The starting design is a helical minibinder of 92 residues that lays its fourth helix across the target, with extra contacts from its third helix and the loop just before it. The target is a proteinase inhibitor I42 chagasin domain-containing protein from Coriobacteriia, or possibly just one domain of it.

Target sequence: MAAFVAFAVGCSAAPGSEVQIAEGSAEFSQSNLVVKLDANPTTGYEWTFQIDGSAVQPDGDEFVPASDGAQPKTGEGGVHTFNFKADGSGEATLTFTYARSWEASDSDKSVVLHATVENGAFTQVEEQA

Starting binder: MEGREMSDHIDELSDEELDRLEEKHGEDFPGVGYYIKAVKEYRRNPSPEIDEEIRKMREFFRRQQKYIYRYMHKVGELPDSLEEHRDYLERQ

Structure prediction before any mutation:
Amino acid sequence: MAAFVAFAVGCSAAPGSEVQIAEGSAEFSQSNLVVKLDANPTTGYEWTFQIDGSAVQPDGDEFVPASDGAQPKTGEGGVHTFNFKADGSGEATLTFTYARSWEASDSDKSVVLHATVENGAFTQVEEQA
Amino acid sequence: MEGREMSDHIDELSDEELDRLEEKHGEDFPGVGYYIKAVKEYRRNPSPEIDEEIRKMREFFRRQQKYIYRYMHKVGELPDSLEEHRDYLERQ
Repeated sequence: MAAFVAFAVGCSAAPGSEVQIAEGSAEFSQSNLVVKLDANPTTGYEWTFQIDGSAVQPDGDEFVPASDGAQPKTGEGGVHTFNFKADGSGEATLTFTYARSWEASDSDKSVVLHATVENGAFTQVEEQA
Repeated sequence: MEGREMSDHIDELSDEELDRLEEKHGEDFPGVGYYIKAVKEYRRNPSPEIDEEIRKMREFFRRQQKYIYRYMHKVGELPDSLEEHRDYLERQ
């Protein structure tokens, strides 16, 4: 009896999906999306974001220096972690901007993610060019 | 203590003290370097444009307060009046 087809890995819908992106990484599982972006706020730069679409809502953020608590180094960067929650069903575009709020620069960066949500869960997240 | 910020401390420094701070830490902490330049420019030639830049930089300092205070303490540039502020933020 060939019941093995029902156990294909794709049918189990892996509980998490890791996405490599410019400047960091993202991971989603169920209703949660975590975006981690390399940052160095001693430069005056910081990540901010805008969301186009109501299927994704902000859920807090935090910056953690690379040597947090132990032996922090002068001028050392770290990782800014953004948390998001899925809500309802739909699509959303998340635009992250790395800039100084008081001036535009050729060194400014952006990362654009497209997310798909179905029944309160992330089903796809990918970086747009 | 309460309501006092690192930017308030920097605003009170003399031009000579600002020059020392910028020379010593401006390369490793360019965000402070930009603020110091803006404060010195305001003192010499105030304008609405430099005022707005200073306002945005103060908001940035407030958003990054935990990191900035921790860094300034590490390099010996956090005044005693702000030391308790750093400890509070680190407990969170």

Every structure and outcome here comes from a structure prediction model, so treat the effects on binding as plausible estimates rather than measurements.

On the binder's fourth helix, K56, M57 and F60 gather around target W102, and F60 also reaches target P41, G44 and E46. Further along, binder R63 pairs with target E46, Q64 touches target P41, Y67 lies against target F63 and P65, and R70 pairs with target D68. Outside that helix, binder F29, P30 and G31 meet the target at T42 and T43.

The first variant carries Y34M, in the binder's third helix, where the tyrosine rests against target R100 and hydrogen bonds to it. It ranks higher than the start. Methionine gives up the hydrogen bond but keeps touching R100 and also reaches target W102 and E103, so a flexible, nonpolar chain probably fits this patch better than a rigid ring. This becomes the working design.

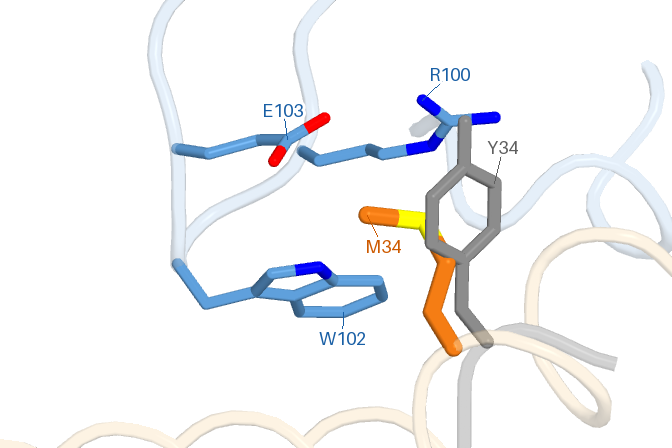
Binder Y34M beside target R100, W102 and E103, with the old side chain in gray, the new one in orange and target residues in blue. These views use one predicted model apiece and draw its polar contacts as dashes; only those that persist from model to model count as bonds in the text.

M34E puts an acid in place of that methionine, which touches target R100, W102 and E103. The variant is inferior by the score. Glutamate still lies against R100, but its charge sits near the like charge of E103, and the contact with W102 is gone. Repulsion and lost packing are both plausible causes. Binder D28 picks up a contact with target T74, but M34 stays.

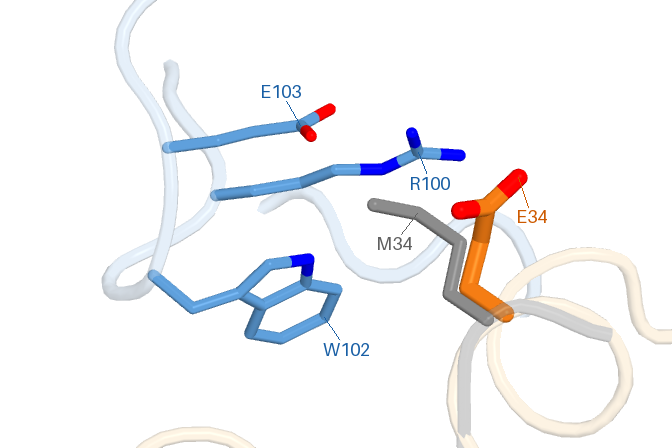
Binder M34E with target R100, W102 and E103.

In the fourth helix, K56V replaces a lysine that leans on target W102. By the model, this variant is less likely to bind. Valine touches target S101 as well as W102, and binder D28 again meets target T74, so the contacts don't explain the drop. One possibility is that a beta-branched residue suits the helix poorly. The lysine is kept.

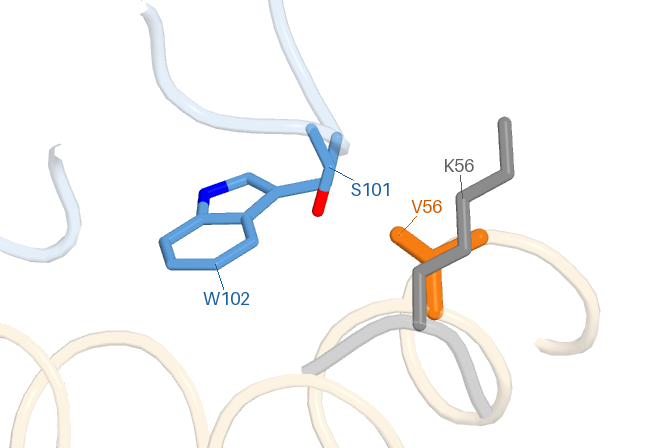
Binder K56V next to target S101 and W102.

Back in the third helix, M34D puts aspartate where methionine meets target R100, W102 and E103. It ranks far lower than the working design and is dropped. The model cannot place this binder reliably, so there are no new contacts to read. Presumably aspartate shares glutamate's charge problem while offering even less nonpolar surface and being less favorable in a helix.

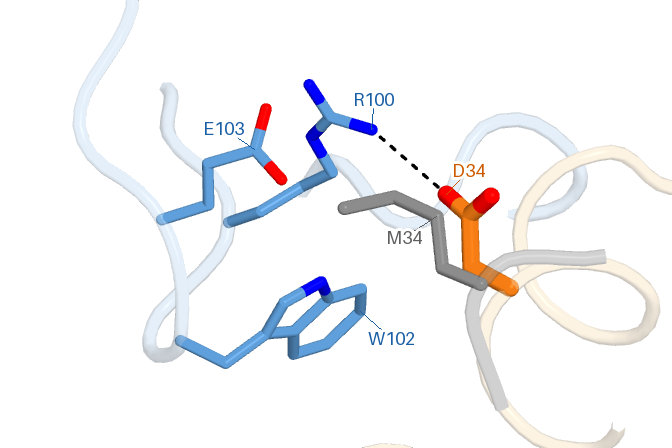
The M34D swap on the binder, shown with target R100, W102 and E103.

The next variant combines E53K and Q64F, both in the fourth helix, where the glutamate touches target W102 and the glutamine touches target P41. The pair is superior by the score. Binder K53 stays against W102 and adds a salt bridge to target E103, while binder F64 spreads over target P41, E46, F63 and H80. Binder D28 also contacts target T74. Better charge pairing and broader aromatic packing could each help, but neither swap is tested alone, so the credit can't be divided. Both enter the working design.

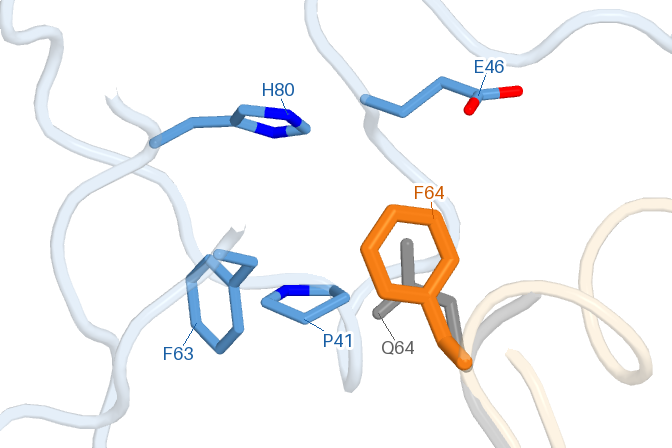
Binder Q64F among target P41, E46, F63 and H80.

Further down that helix, Y71E replaces a tyrosine lying against P72 and K73 in a long target loop. This variant ranks far higher. The glutamate touches target T42 and hydrogen bonds to the backbone of target G75. Its neighbors gain backbone hydrogen bonds too, binder Y67 to target G77 and binder R70 to target S67, while binder G31 loses its backbone bond to T42 and binder D28 leaves target T74. A reasonable reading is that trading the bulky ring for a slimmer hydrogen bond acceptor lets the loop settle along the helix. Y71E is carried forward.

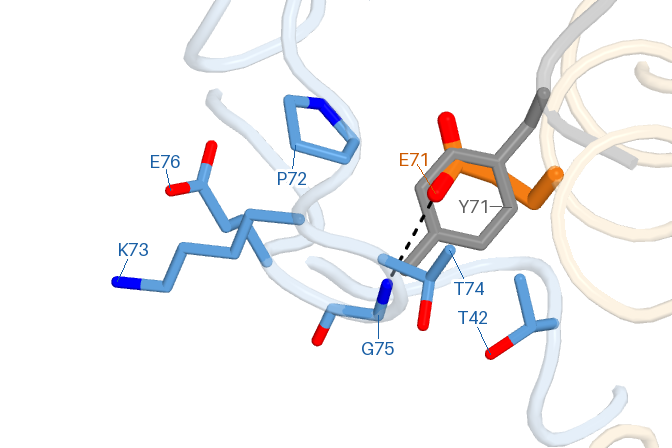
Binder Y71E with target T42 and the loop from P72 to E76.

K74R and V75M come together in the fourth helix. Binder K74 touches target G69 and T74 and hydrogen bonds to the backbone of target Q71 and K73, whereas binder V75 only grazes T74. The ranking is about the same. Arginine keeps those backbone bonds and touches target G69 and P72, methionine stays as peripheral as valine, and binder E71 loses its bond to target G75. It looks like a reshuffle with no net gain, and neither swap is kept.

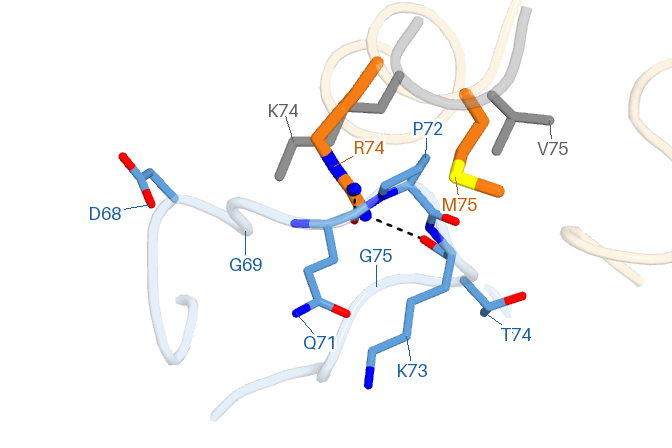
Binder K74R and V75M beside target D68, G69 and Q71 through G75.

K74R is then tried alone, replacing the same loop-bound lysine. By the score it is roughly level with the working design. This time arginine only brushes target K73 and T74, which suggests that the lysine's backbone hydrogen bonds count for less than their appearance implies. Binder K74 remains.

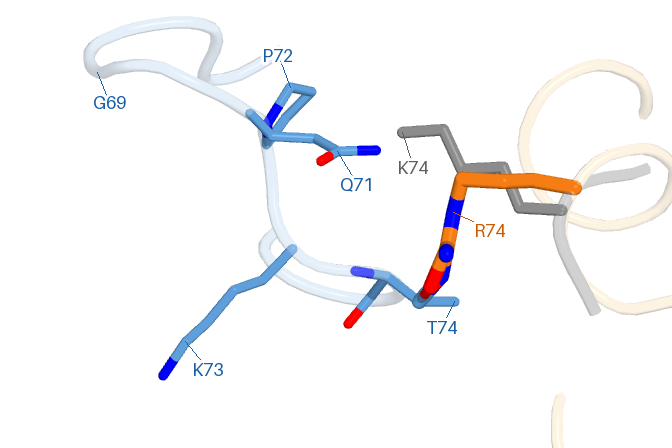
Binder K74R with target G69 and Q71 through T74.

In the second helix, D28T changes an aspartate that makes only glancing contact with target T42. The model finds the variant about as likely to bind. Threonine is just as marginal, as one might expect at the rim of an interface. Elsewhere, binder K53 loses its salt bridge to target E103 and binder K56 loses a contact with target S101, at no evident cost. The swap is set aside.

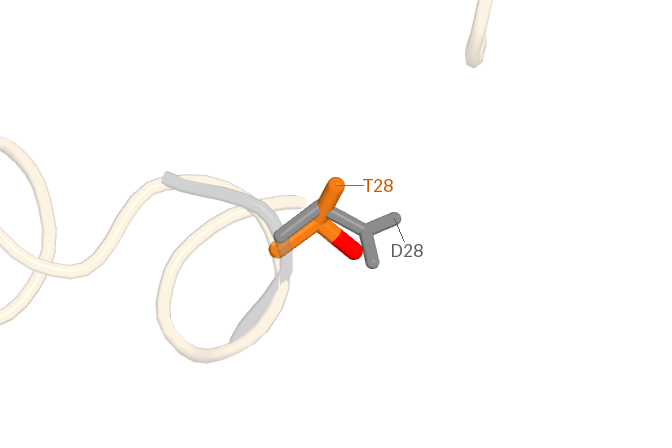
Binder D28T, with no target residue close enough to be drawn.

Its neighbor F29 sits in a binder loop and rests on target T42, and F29D turns it into a small acid. The result is far inferior by the score. Aspartate hardly reaches T42, and although binder G31 regains its backbone bond there, binder R70 loses its bond to target S67 and binder K74 comes off target T74. The ring probably provides packing that a short, charged group cannot, and it may also support the binder's own fold. F29 stays.

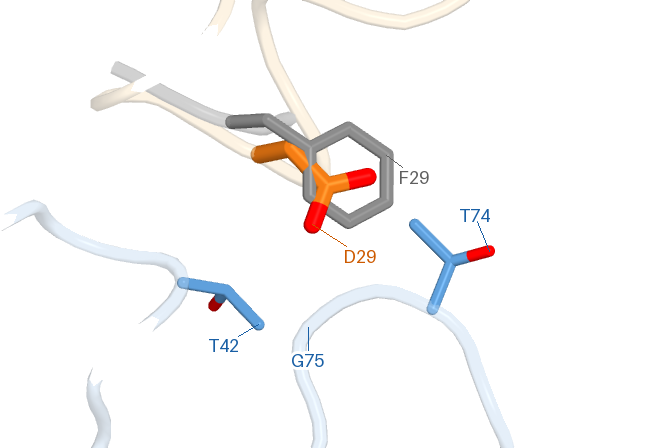
Binder F29D near target T42, T74 and G75.

K74Q removes the charge from the lysine that touches target G69 and T74 and bonds to the loop backbone. The rank hardly moves. Glutamine makes only slight contact with T74, so a positive charge seems unnecessary here. The working design is unchanged.

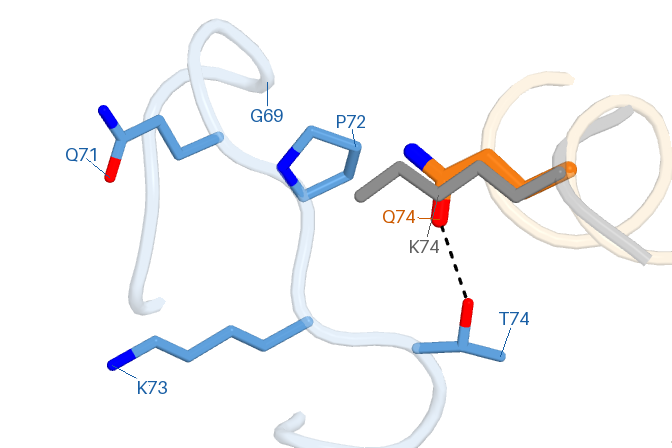
Binder K74Q alongside target G69 and Q71 through T74.

D28Q puts a longer, neutral side chain in place of the aspartate that skims target T42. The score is essentially a tie. Glutamine reaches target T74 with a hydrogen bond, while binder K53 loses its salt bridge. A hydrogen bond at the rim competes with water and may add little, and the swap is not adopted.

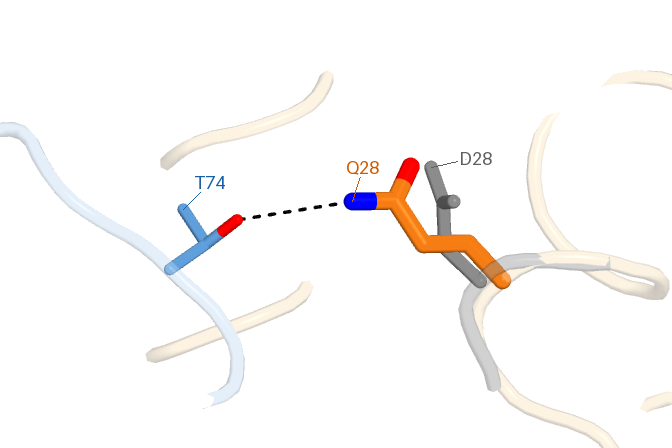
Binder D28Q with target T74.

E71Q substitutes the matching amide for the glutamate that touches target T42 and bonds to the backbone of target G75. This variant ranks about level with the working design. Glutamine keeps the T42 contact without the hydrogen bond. Also lost are the links from binder K53 to target E103, binder R70 to target S67 and binder K74 to target T74. This suggests that the large gain from Y71E owes more to removing the tyrosine or fitting against T42 than to the charge or the G75 bond. Binder E71 is retained.

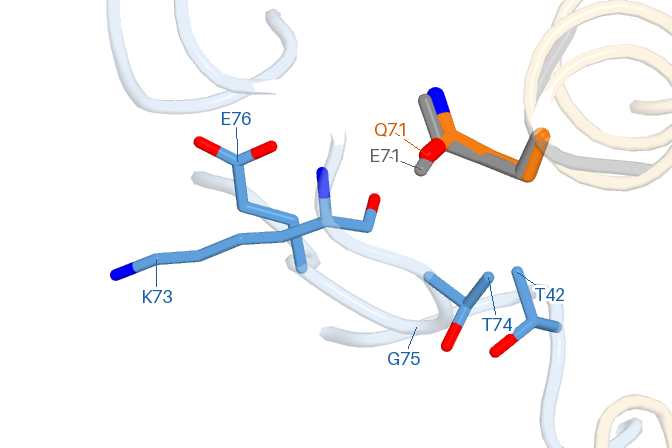
Binder E71Q with target T42 and K73 through E76.

With K74L, a nonpolar side chain replaces the lysine that hydrogen bonds to the backbone of target Q71 and K73. Predicted binding is much the same. Leucine cannot make those bonds and instead lies against target P72 and T74, while binder K56 slips off target S101. The position appears to accept quite different chemistries, and the lysine stays.

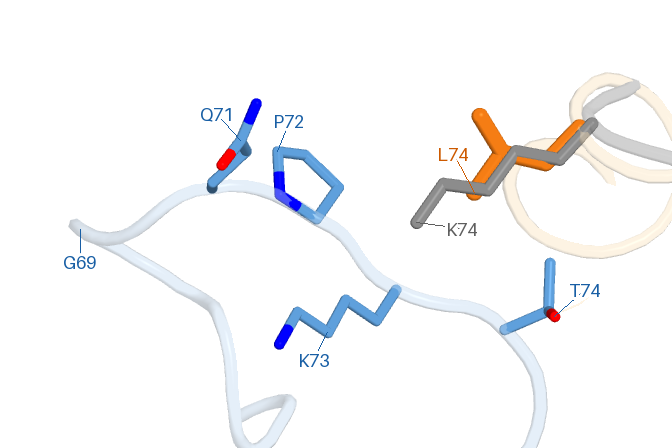
Binder K74L beside target G69 and Q71 through T74.

R63K, in the fourth helix, exchanges the arginine that forms a salt bridge with target E46 for lysine. The variant is neither clearly superior nor inferior by the score. Lysine makes the same bridge, so either positive residue seems to serve, though binder K53 loses its pairing with target E103. The working design keeps R63.

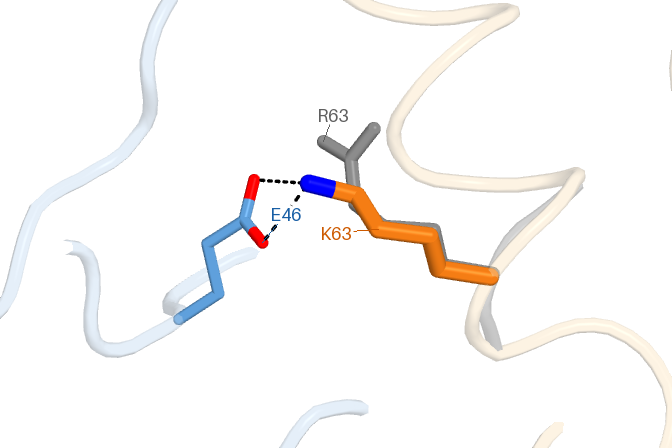
Binder R63K opposite target E46.

M57W places a large aromatic side chain where a fourth-helix methionine rests on target W102. By the model, it is less likely to bind. Tryptophan still touches W102, and binder K56 even gains a hydrogen bond to the backbone of target S101, so the contacts alone don't account for the result. The rigid ring may fit less comfortably than methionine among the side chains around W102. M57 is kept.

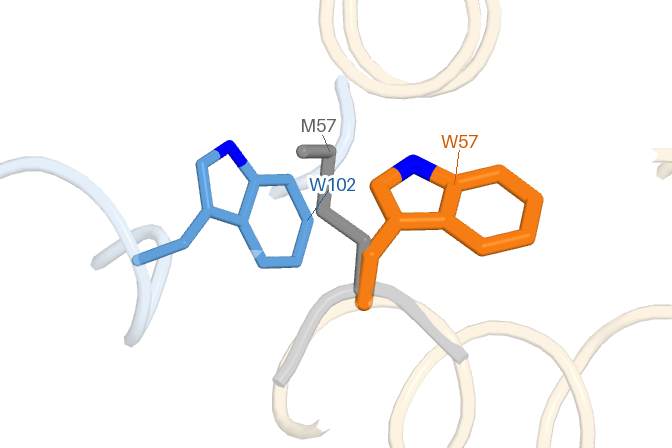
Binder M57W against target W102.

K74S shortens the lysine that reaches target G69, T74 and the backbone between them. The ranking shows no real change. Serine has no consistent contact with the target, and binder E71 loses its bond to target G75. Together with the other swaps at binder position 74, this implies that the side chain there contributes little. It is not carried forward.

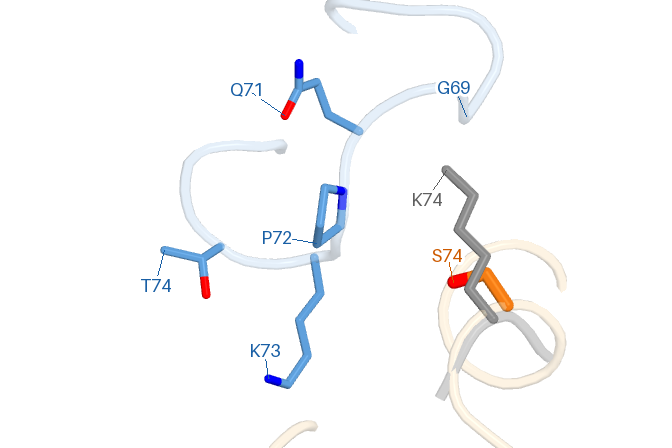
Binder K74S with target G69 and Q71 through T74.

The best design overall is the start plus Y34M, E53K, Q64F and Y71E. It ranks far higher than the starting design, and its interface is predicted with confidence.

Final binder: MEGREMSDHIDELSDEELDRLEEKHGEDFPGVGMYIKAVKEYRRNPSPEIDEKIRKMREFFRRFQKYIYREMHKVGELPDSLEEHRDYLERQ

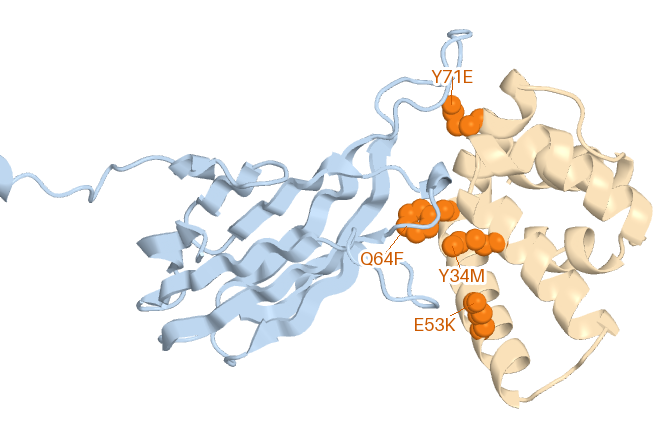
The whole final complex, with the target in pale blue, the binder in pale orange and the side chains that differ from the start as orange spheres.

For this target, the predictions favor long, flexible side chains around its W102: methionine at binder positions 34 and 57, and lysine at 56. Toward target P41, the favored design presents an aromatic face of F60, F64 and Y67, although F60 and Y67 are never varied and F64 is only tested together with K53. Positive residues at binder 53 and 63 face target E103 and E46. The first of those salt bridges comes and goes with little effect, and the second forms with arginine or lysine. Against target T42, the model prefers phenylalanine at binder 29 and glutamate or glutamine at binder 71, while binder 28 and 74 tolerate every swap tried.

On the binder, the predictions argue most strongly against aspartate at 29 or 34 and tyrosine at 71. They also disfavor glutamate or tyrosine at 34, valine at 56 and tryptophan at 57. Overall, they appear to reward side chains that fit well around target W102, P41 and T42 more than extra hydrogen bonds at the rim.